Mutating a minibinder against a HigA family antidote protein

The binder covers a largely helical surface of an addiction module antidote protein, HigA family, from an unclassified Duganella. Aromatic and aliphatic side chains lie there alongside charged groups and a short glycine-containing loop. Every structure and binding effect here comes from computation, and none has been measured.

Target sequence: MPRHPGEILREEFLAPLGMKPYALSKALHVAPSHINGILTEKRAITADTALRLARCFGGDPQSWLNLQQAYDLKMAAKAA

Starting binder, 75 residues: SVEELLATPEGAEAYLRATARKRKEQMQELRDLLGRISDSETRERLSKRLKAVEDSGMLSAIRDMREILKAAAAQ

Co-folded model of the target and the binder:
Amino acid sequence: MPRHPGEILREEFLAPLGMKPYALSKALHVAPSHINGILTEKRAITADTALRLARCFGGDPQSWLNLQQAYDLKMAAKAA
Amino acid sequence: SVEELLATPEGAEAYLRATARKRKEQMQELRDLLGRISDSETRERLSKRLKAVEDSGMLSAIRDMREILKAAAAQ
Repeated sequence: MPRHPGEILREEFLAPLGMKPYALSKALHVAPSHINGILTEKRAITADTALRLARCFGGDPQSWLNLQQAYDLKMAAKAA
Repeated sequence: SVEELLATPEGAEAYLRATARKRKEQMQELRDLLGRISDSETRERLSKRLKAVEDSGMLSAIRDMREILKAAAAQ
């Protein structure tokens, strides 16, 4: 069952790196509410956010988008 | 291939975990270099700079900081 990308960001990046949500919002140059929405799994990761995350942490921005798409598809299928 | 790995949610998660692991390893290397600096004033000053690098998360900042710490540890 795919996890929301916000869970991955919270548990695999922020917690192990000791990075606070506010620090991430500053690093990405986005509003803190934007980050909090993702971390609470209420906001999807967009292409713009995925590019900013890759610039900050490295890796391929497509990884975030593919995970988001898998989550969205699963939620849509579950609602049907 | 990377495209094939990312095609499944499990693959995308594994890729992201590897990305996060690499970042954590890079930060640990910087902390190890910091610990090799003998001058306490220099070590404290660079410790504050390393904290800023940790908070920013930028790859270029990590690369630059590594060179600074290597030079200071060699003194």

At the start, the binder's second helix makes most of the contacts. Its L16 lies against target I8, F13, S63 and W64, its Y15 hydrogen-bonds to the backbone of target D60, and its E13 forms a salt bridge with target R3. Each mutant is built on the running best and compared with it, and mutations always refer to the binder.

If I had to sum up the predicted effect of M58→I in a word, it'd be neutral. The methionine, in a binder loop, only grazes target C56, and the branched isoleucine does the same. With so little contact, there is probably little to distinguish one hydrophobic side chain from the other. The starting design remains the running best.

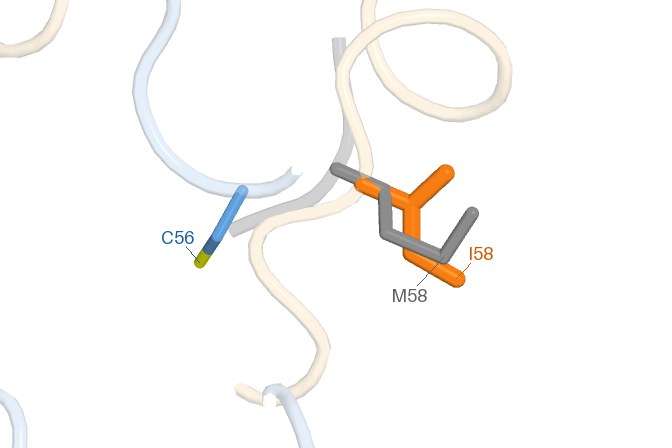
M58→I beside target C56, with the old side chain in gray, the new one in orange and the target in blue. Here and below, any dashes link polar atoms that lie close in one sampled model; the text counts only contacts that most of the models share.

The T19→I + L59→V change is predicted to help binding. On the second helix, threonine touches target F13, while isoleucine also reaches target F57 and G59. On the fourth helix, a loosely touching leucine gives way to a valine that sits against target C56 and F57, with a backbone-to-backbone hydrogen bond to C56. Binder R23 moves its hydrogen bond from the backbone of target C56 to that of F57, though it stops packing against F57. Better nonpolar coverage of the phenylalanines may explain the gain, but neither mutation can be credited alone. Both carry forward.

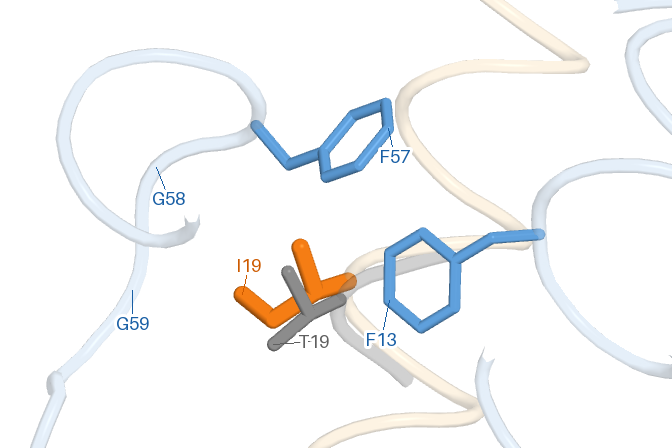
T19→I with target F13, F57, G58 and G59.

Probably, A12→S + S56→K leaves the binder holding the target just as tightly, going by the prediction. Serine at position 12 keeps alanine's contact with target L67, adds target S63 and hydrogen-bonds to target N66, while binder L6 loses target Q62. In the loop, lysine skims target M19, A27 and C56 as serine does. The added hydrogen bond brings no evident net benefit, and neither mutation is kept.

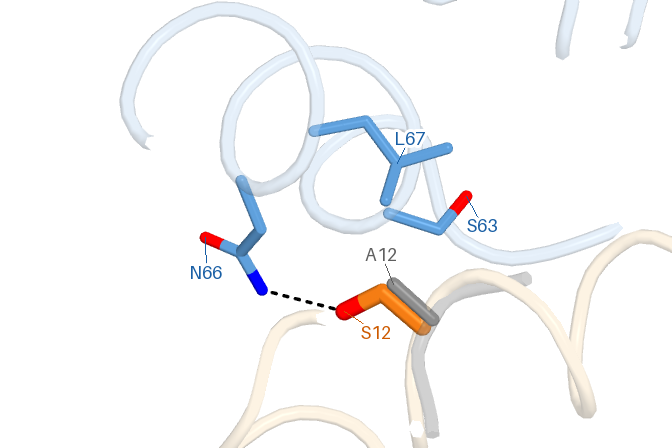
A12→S with target S63, N66 and L67.

With E54→A + G57→P, binding is expected to increase relative to the running best. The loop glycine only brushes target M19, C56 and F57, whereas proline settles against target L17 and M19. Its ring supplies nonpolar surface and may also stiffen the loop. On the third helix, a glutamate with no lasting contact becomes an alanine just within reach of target L17. The contacts change most at the proline, but its effect is not isolated. This mutant becomes the running best.

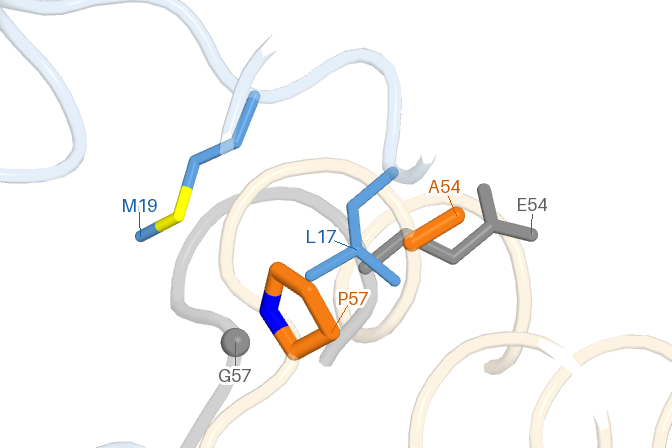
G57→P and E54→A with target L17 and M19.

Logged L6→H + Y15→L. Predicted affinity for the target: much worsened. Histidine on the first helix retains leucine's contacts with target D60, Q62, S63 and N66, and adds a hydrogen bond to S63. At position 15, leucine gives up tyrosine's packing along target G59, D60 and S63 and its bond to the D60 backbone, leaving a faint touch on S63. The binder loop also loses contact with target L17 and A27. Removing the tyrosine seems the likelier cause, and both mutations are dropped.

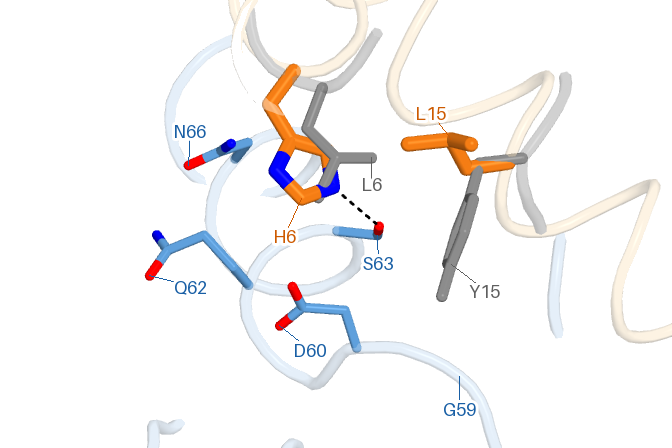
L6→H and Y15→L with target G59, D60, Q62, S63 and N66.

In a word, the prediction for L6→I is neutral. Isoleucine rests on target D60, Q62 and S63 just as leucine does, and the backbone hydrogen bond to target N66 persists. This polar patch apparently accepts either branching pattern. Leucine stays.

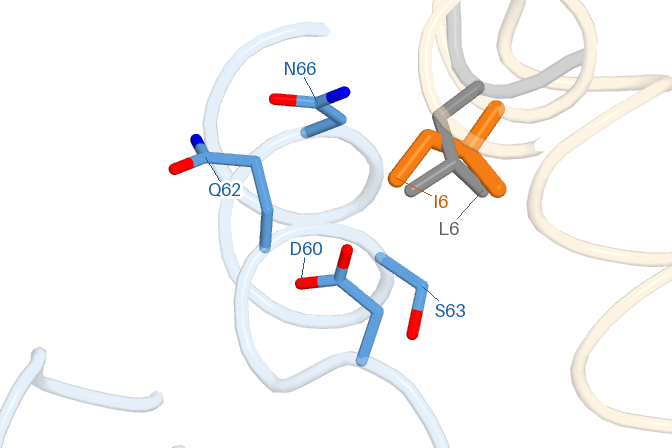
L6→I with target D60, Q62, S63 and N66.

The L16→F + R17→A change is computed to hurt binding badly. In the running best, the leucine nestles among target I8, F13, S63, W64 and L67, and the arginine forms a salt bridge with target E12, despite lying near the positive target R3. The mutant cannot be placed reliably on the target, so its contacts are unknown. Crowding by the ring and loss of the charge pair are both plausible causes. Neither mutation is kept.

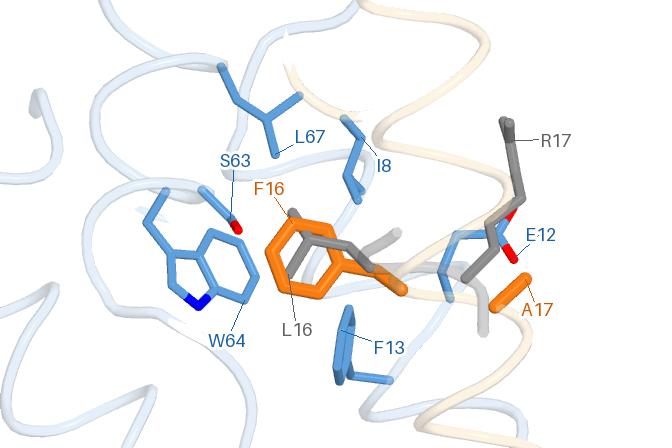
L16→F and R17→A with target I8, E12, F13, S63, W64 and L67.

Probably, I19→S leaves the binder holding the target far less tightly, as modelled. Isoleucine covers target F13 and G59, but the small, polar serine hardly reaches F13. Binder A12 and L16 also lose target L67, and binder P57 loses target L17, although binder R23 regains packing on target F57. This single mutation suggests that nonpolar bulk at position 19 helps seat the wider interface. Isoleucine stays.

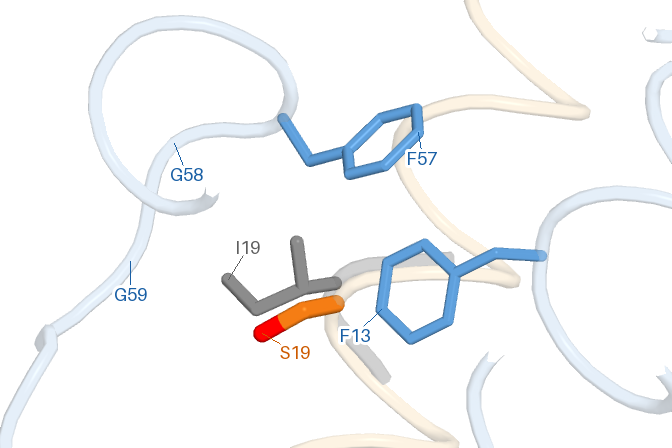
I19→S with target F13, F57, G58 and G59.

Once S56→M is in place, binding is expected to rise above that of the running best. Serine makes only glancing contact with target M19, A23 and A27, while methionine lies against target K26 and A27. A long, uncharged side chain plausibly suits the alanine methyl group and the hydrocarbon stem of the lysine. The lysine tried earlier at position 56 is also long, but its charge may be unwelcome near target K26. Methionine carries forward.

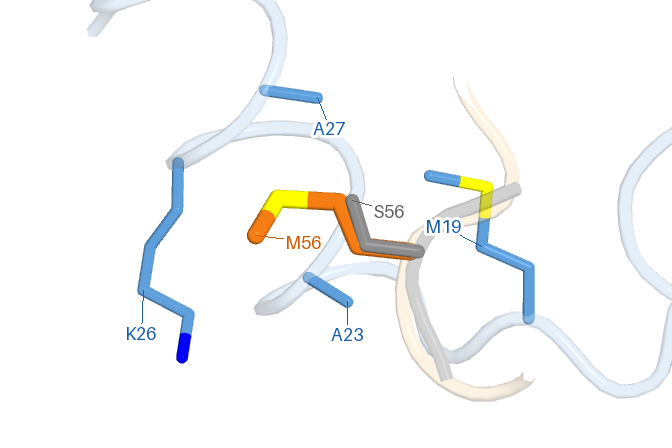
S56→M with target M19, A23, K26 and A27.

Logged R17→Y + A20→Y. Computed affinity: sharply worsened. Before the change, the arginine pairs with target E12 and the alanine sits close against target E12 and F13. Afterwards, no trustworthy bound arrangement emerges. The mutations remove a charged partner and add large rings where space may be tight, but their shares of the loss cannot be separated. The running best stands.

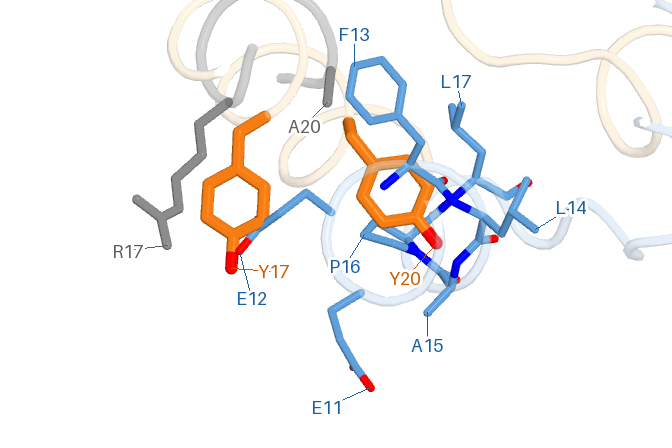
R17→Y and A20→Y, laid onto the earlier design's pose, with target residues including E12, F13, P16 and L17.

If I had to sum up the modelled effect of E3→R + V59→P in a word, it'd be worse. Neither residue at binder position 3 makes lasting contact with the target. Proline at 59 touches target F57 and G58 but loses valine's packing and backbone hydrogen bond with target C56, perhaps because it lacks an amide hydrogen and restricts the backbone. Binder M58 picks up a backbone bond to that cysteine, yet binder R23 and P57 both lose target L17. Both mutations are discarded.

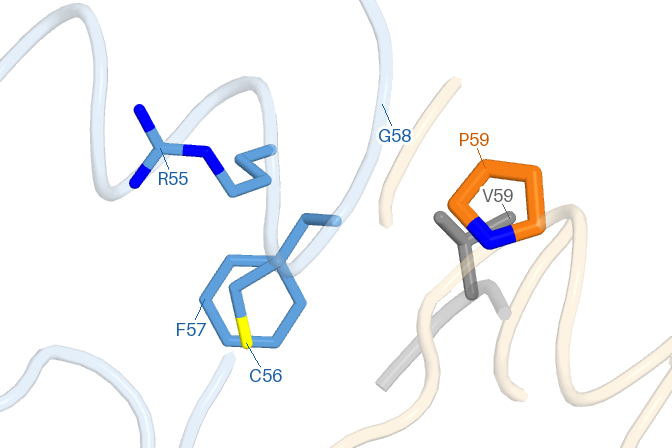
V59→P with target R55, C56, F57 and G58.

The Y15→R + V59→W change hurts predicted binding greatly. Arginine forms a salt bridge with target D60 and a hydrogen bond to target S63, but lacks tyrosine's packing and its bond to the D60 backbone. Tryptophan keeps contact with target F57 and the backbone bond to target C56, while losing the packing on C56. Binder L6 also comes away from target D60, Q62 and S63. The new polar contacts seem unable to replace a close fit, and neither mutation is kept.

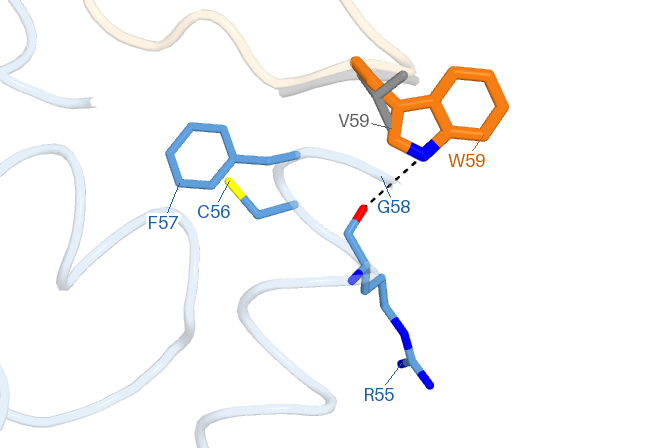
V59→W with target R55, C56, F57 and G58.

By the prediction, L16→F alone probably leaves the binder bound much less tightly. The binder adopts a different pose, with the phenylalanine against target A27, R55 and C56, away from leucine's site among target I8, F13, S63, W64 and L67. I infer that the ring does not fit the original pocket. This mutation could also be enough to explain the earlier result with R17→A. Leucine stays.

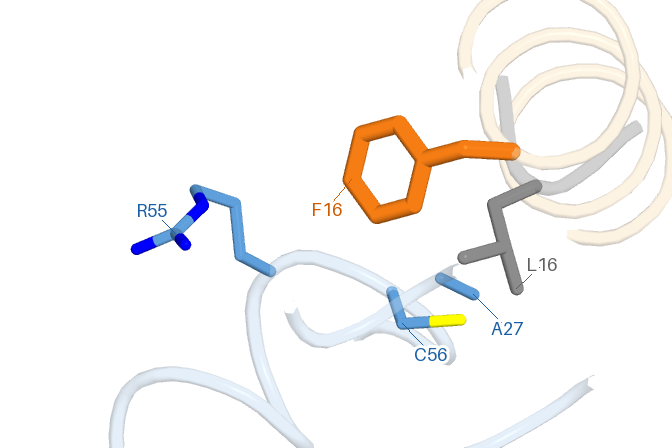
L16→F, with the old binder laid onto the new pose, beside target A27, R55 and C56.

With A12→Y + Y15→L, binding is expected to fall far below that of the running best. Tyrosine at 12 adds target N66 to alanine's contact with target L67. Leucine at 15 again only grazes target S63, forfeiting the contacts with target G59 and D60, and binder L6 loses its packing too. Both mutants containing Y15→L fare poorly, which points to that mutation without isolating it. The running best is unchanged.

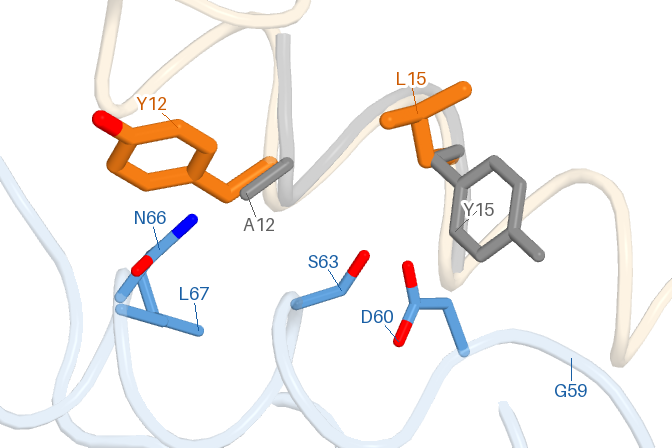
A12→Y and Y15→L with target G59, D60, S63, N66 and L67.

Logged L16→V. Predicted affinity for the target: maintained. Valine keeps target F13 and W64 but no longer reaches target I8, S63 or L67. Nearby contacts adjust, with binder A20 gaining target L17 and binder R17 no longer packing against target E12. The pocket appears to tolerate a smaller aliphatic residue much better than a larger aromatic one. With no clear gain, leucine stays.

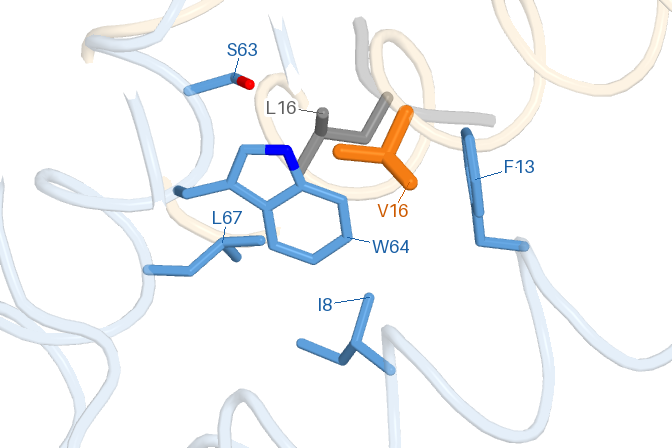
L16→V with target I8, F13, S63, W64 and L67.

Summed up briefly, the prediction for R17→L + I19→W is far worse. Leucine still touches target E12 and removes the like-charge approach to target R3, but it cannot form arginine's salt bridge. Tryptophan lies over target G58 and G59, giving up isoleucine's contacts with target F13 and F57, possibly because it is too large to sit against them. Either loss could matter, and neither mutation is kept.

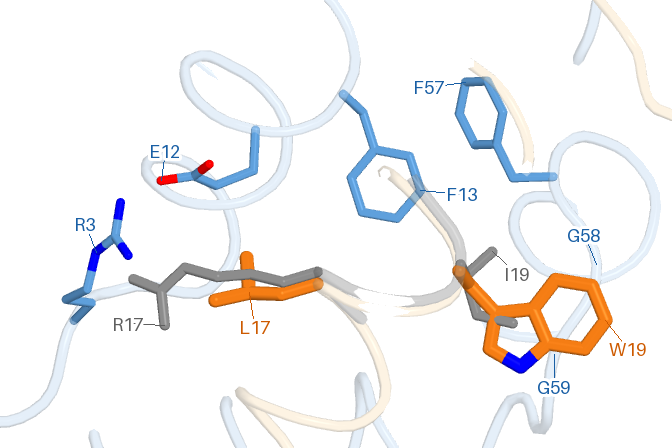
I19→W and R17→L with target R3, E12, F13, F57, G58 and G59.

The best design overall carries T19→I + E54→A + S56→M + G57→P + L59→V. It is predicted to bind far better than the starting design, and its interface is modelled with confidence.

Final sequence: SVEELLATPEGAEAYLRAIARKRKEQMQELRDLLGRISDSETRERLSKRLKAVADMPMVSAIRDMREILKAAAAQ

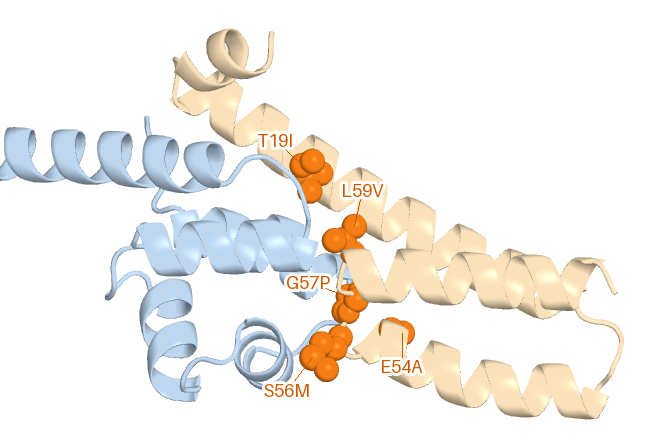
The whole final complex, with the target in pale blue, the binder in pale orange and the side chains that differ from the start as orange spheres.

For this target, the predictions favor a helix that presents medium-sized aliphatic side chains to the patch around target F13, F57 and W64: leucine or valine at binder position 16, and isoleucine at 19. Around these, they favor keeping tyrosine at 15 against target G59 and D60, arginine at 17 opposite target E12, and a small alanine at 20, although the evidence for these three comes from paired mutations. Binder position 6 accepts leucine or isoleucine. Binder E13 and R23 supply polar contacts whose importance is untested.

The predictions also favor extending nonpolar contact through the binder's loop and fourth helix, with methionine at 56 against target K26 and A27, proline at 57 against target L17 and M19, and valine at 59 against target C56 and F57. Of these, only the methionine is tested alone. The clearest things to avoid are phenylalanine at 16 and serine at 19. Paired mutations also argue against replacing tyrosine at 15, placing large rings at 19, 20 or 59, or putting proline at 59, even when new polar contacts appear in exchange.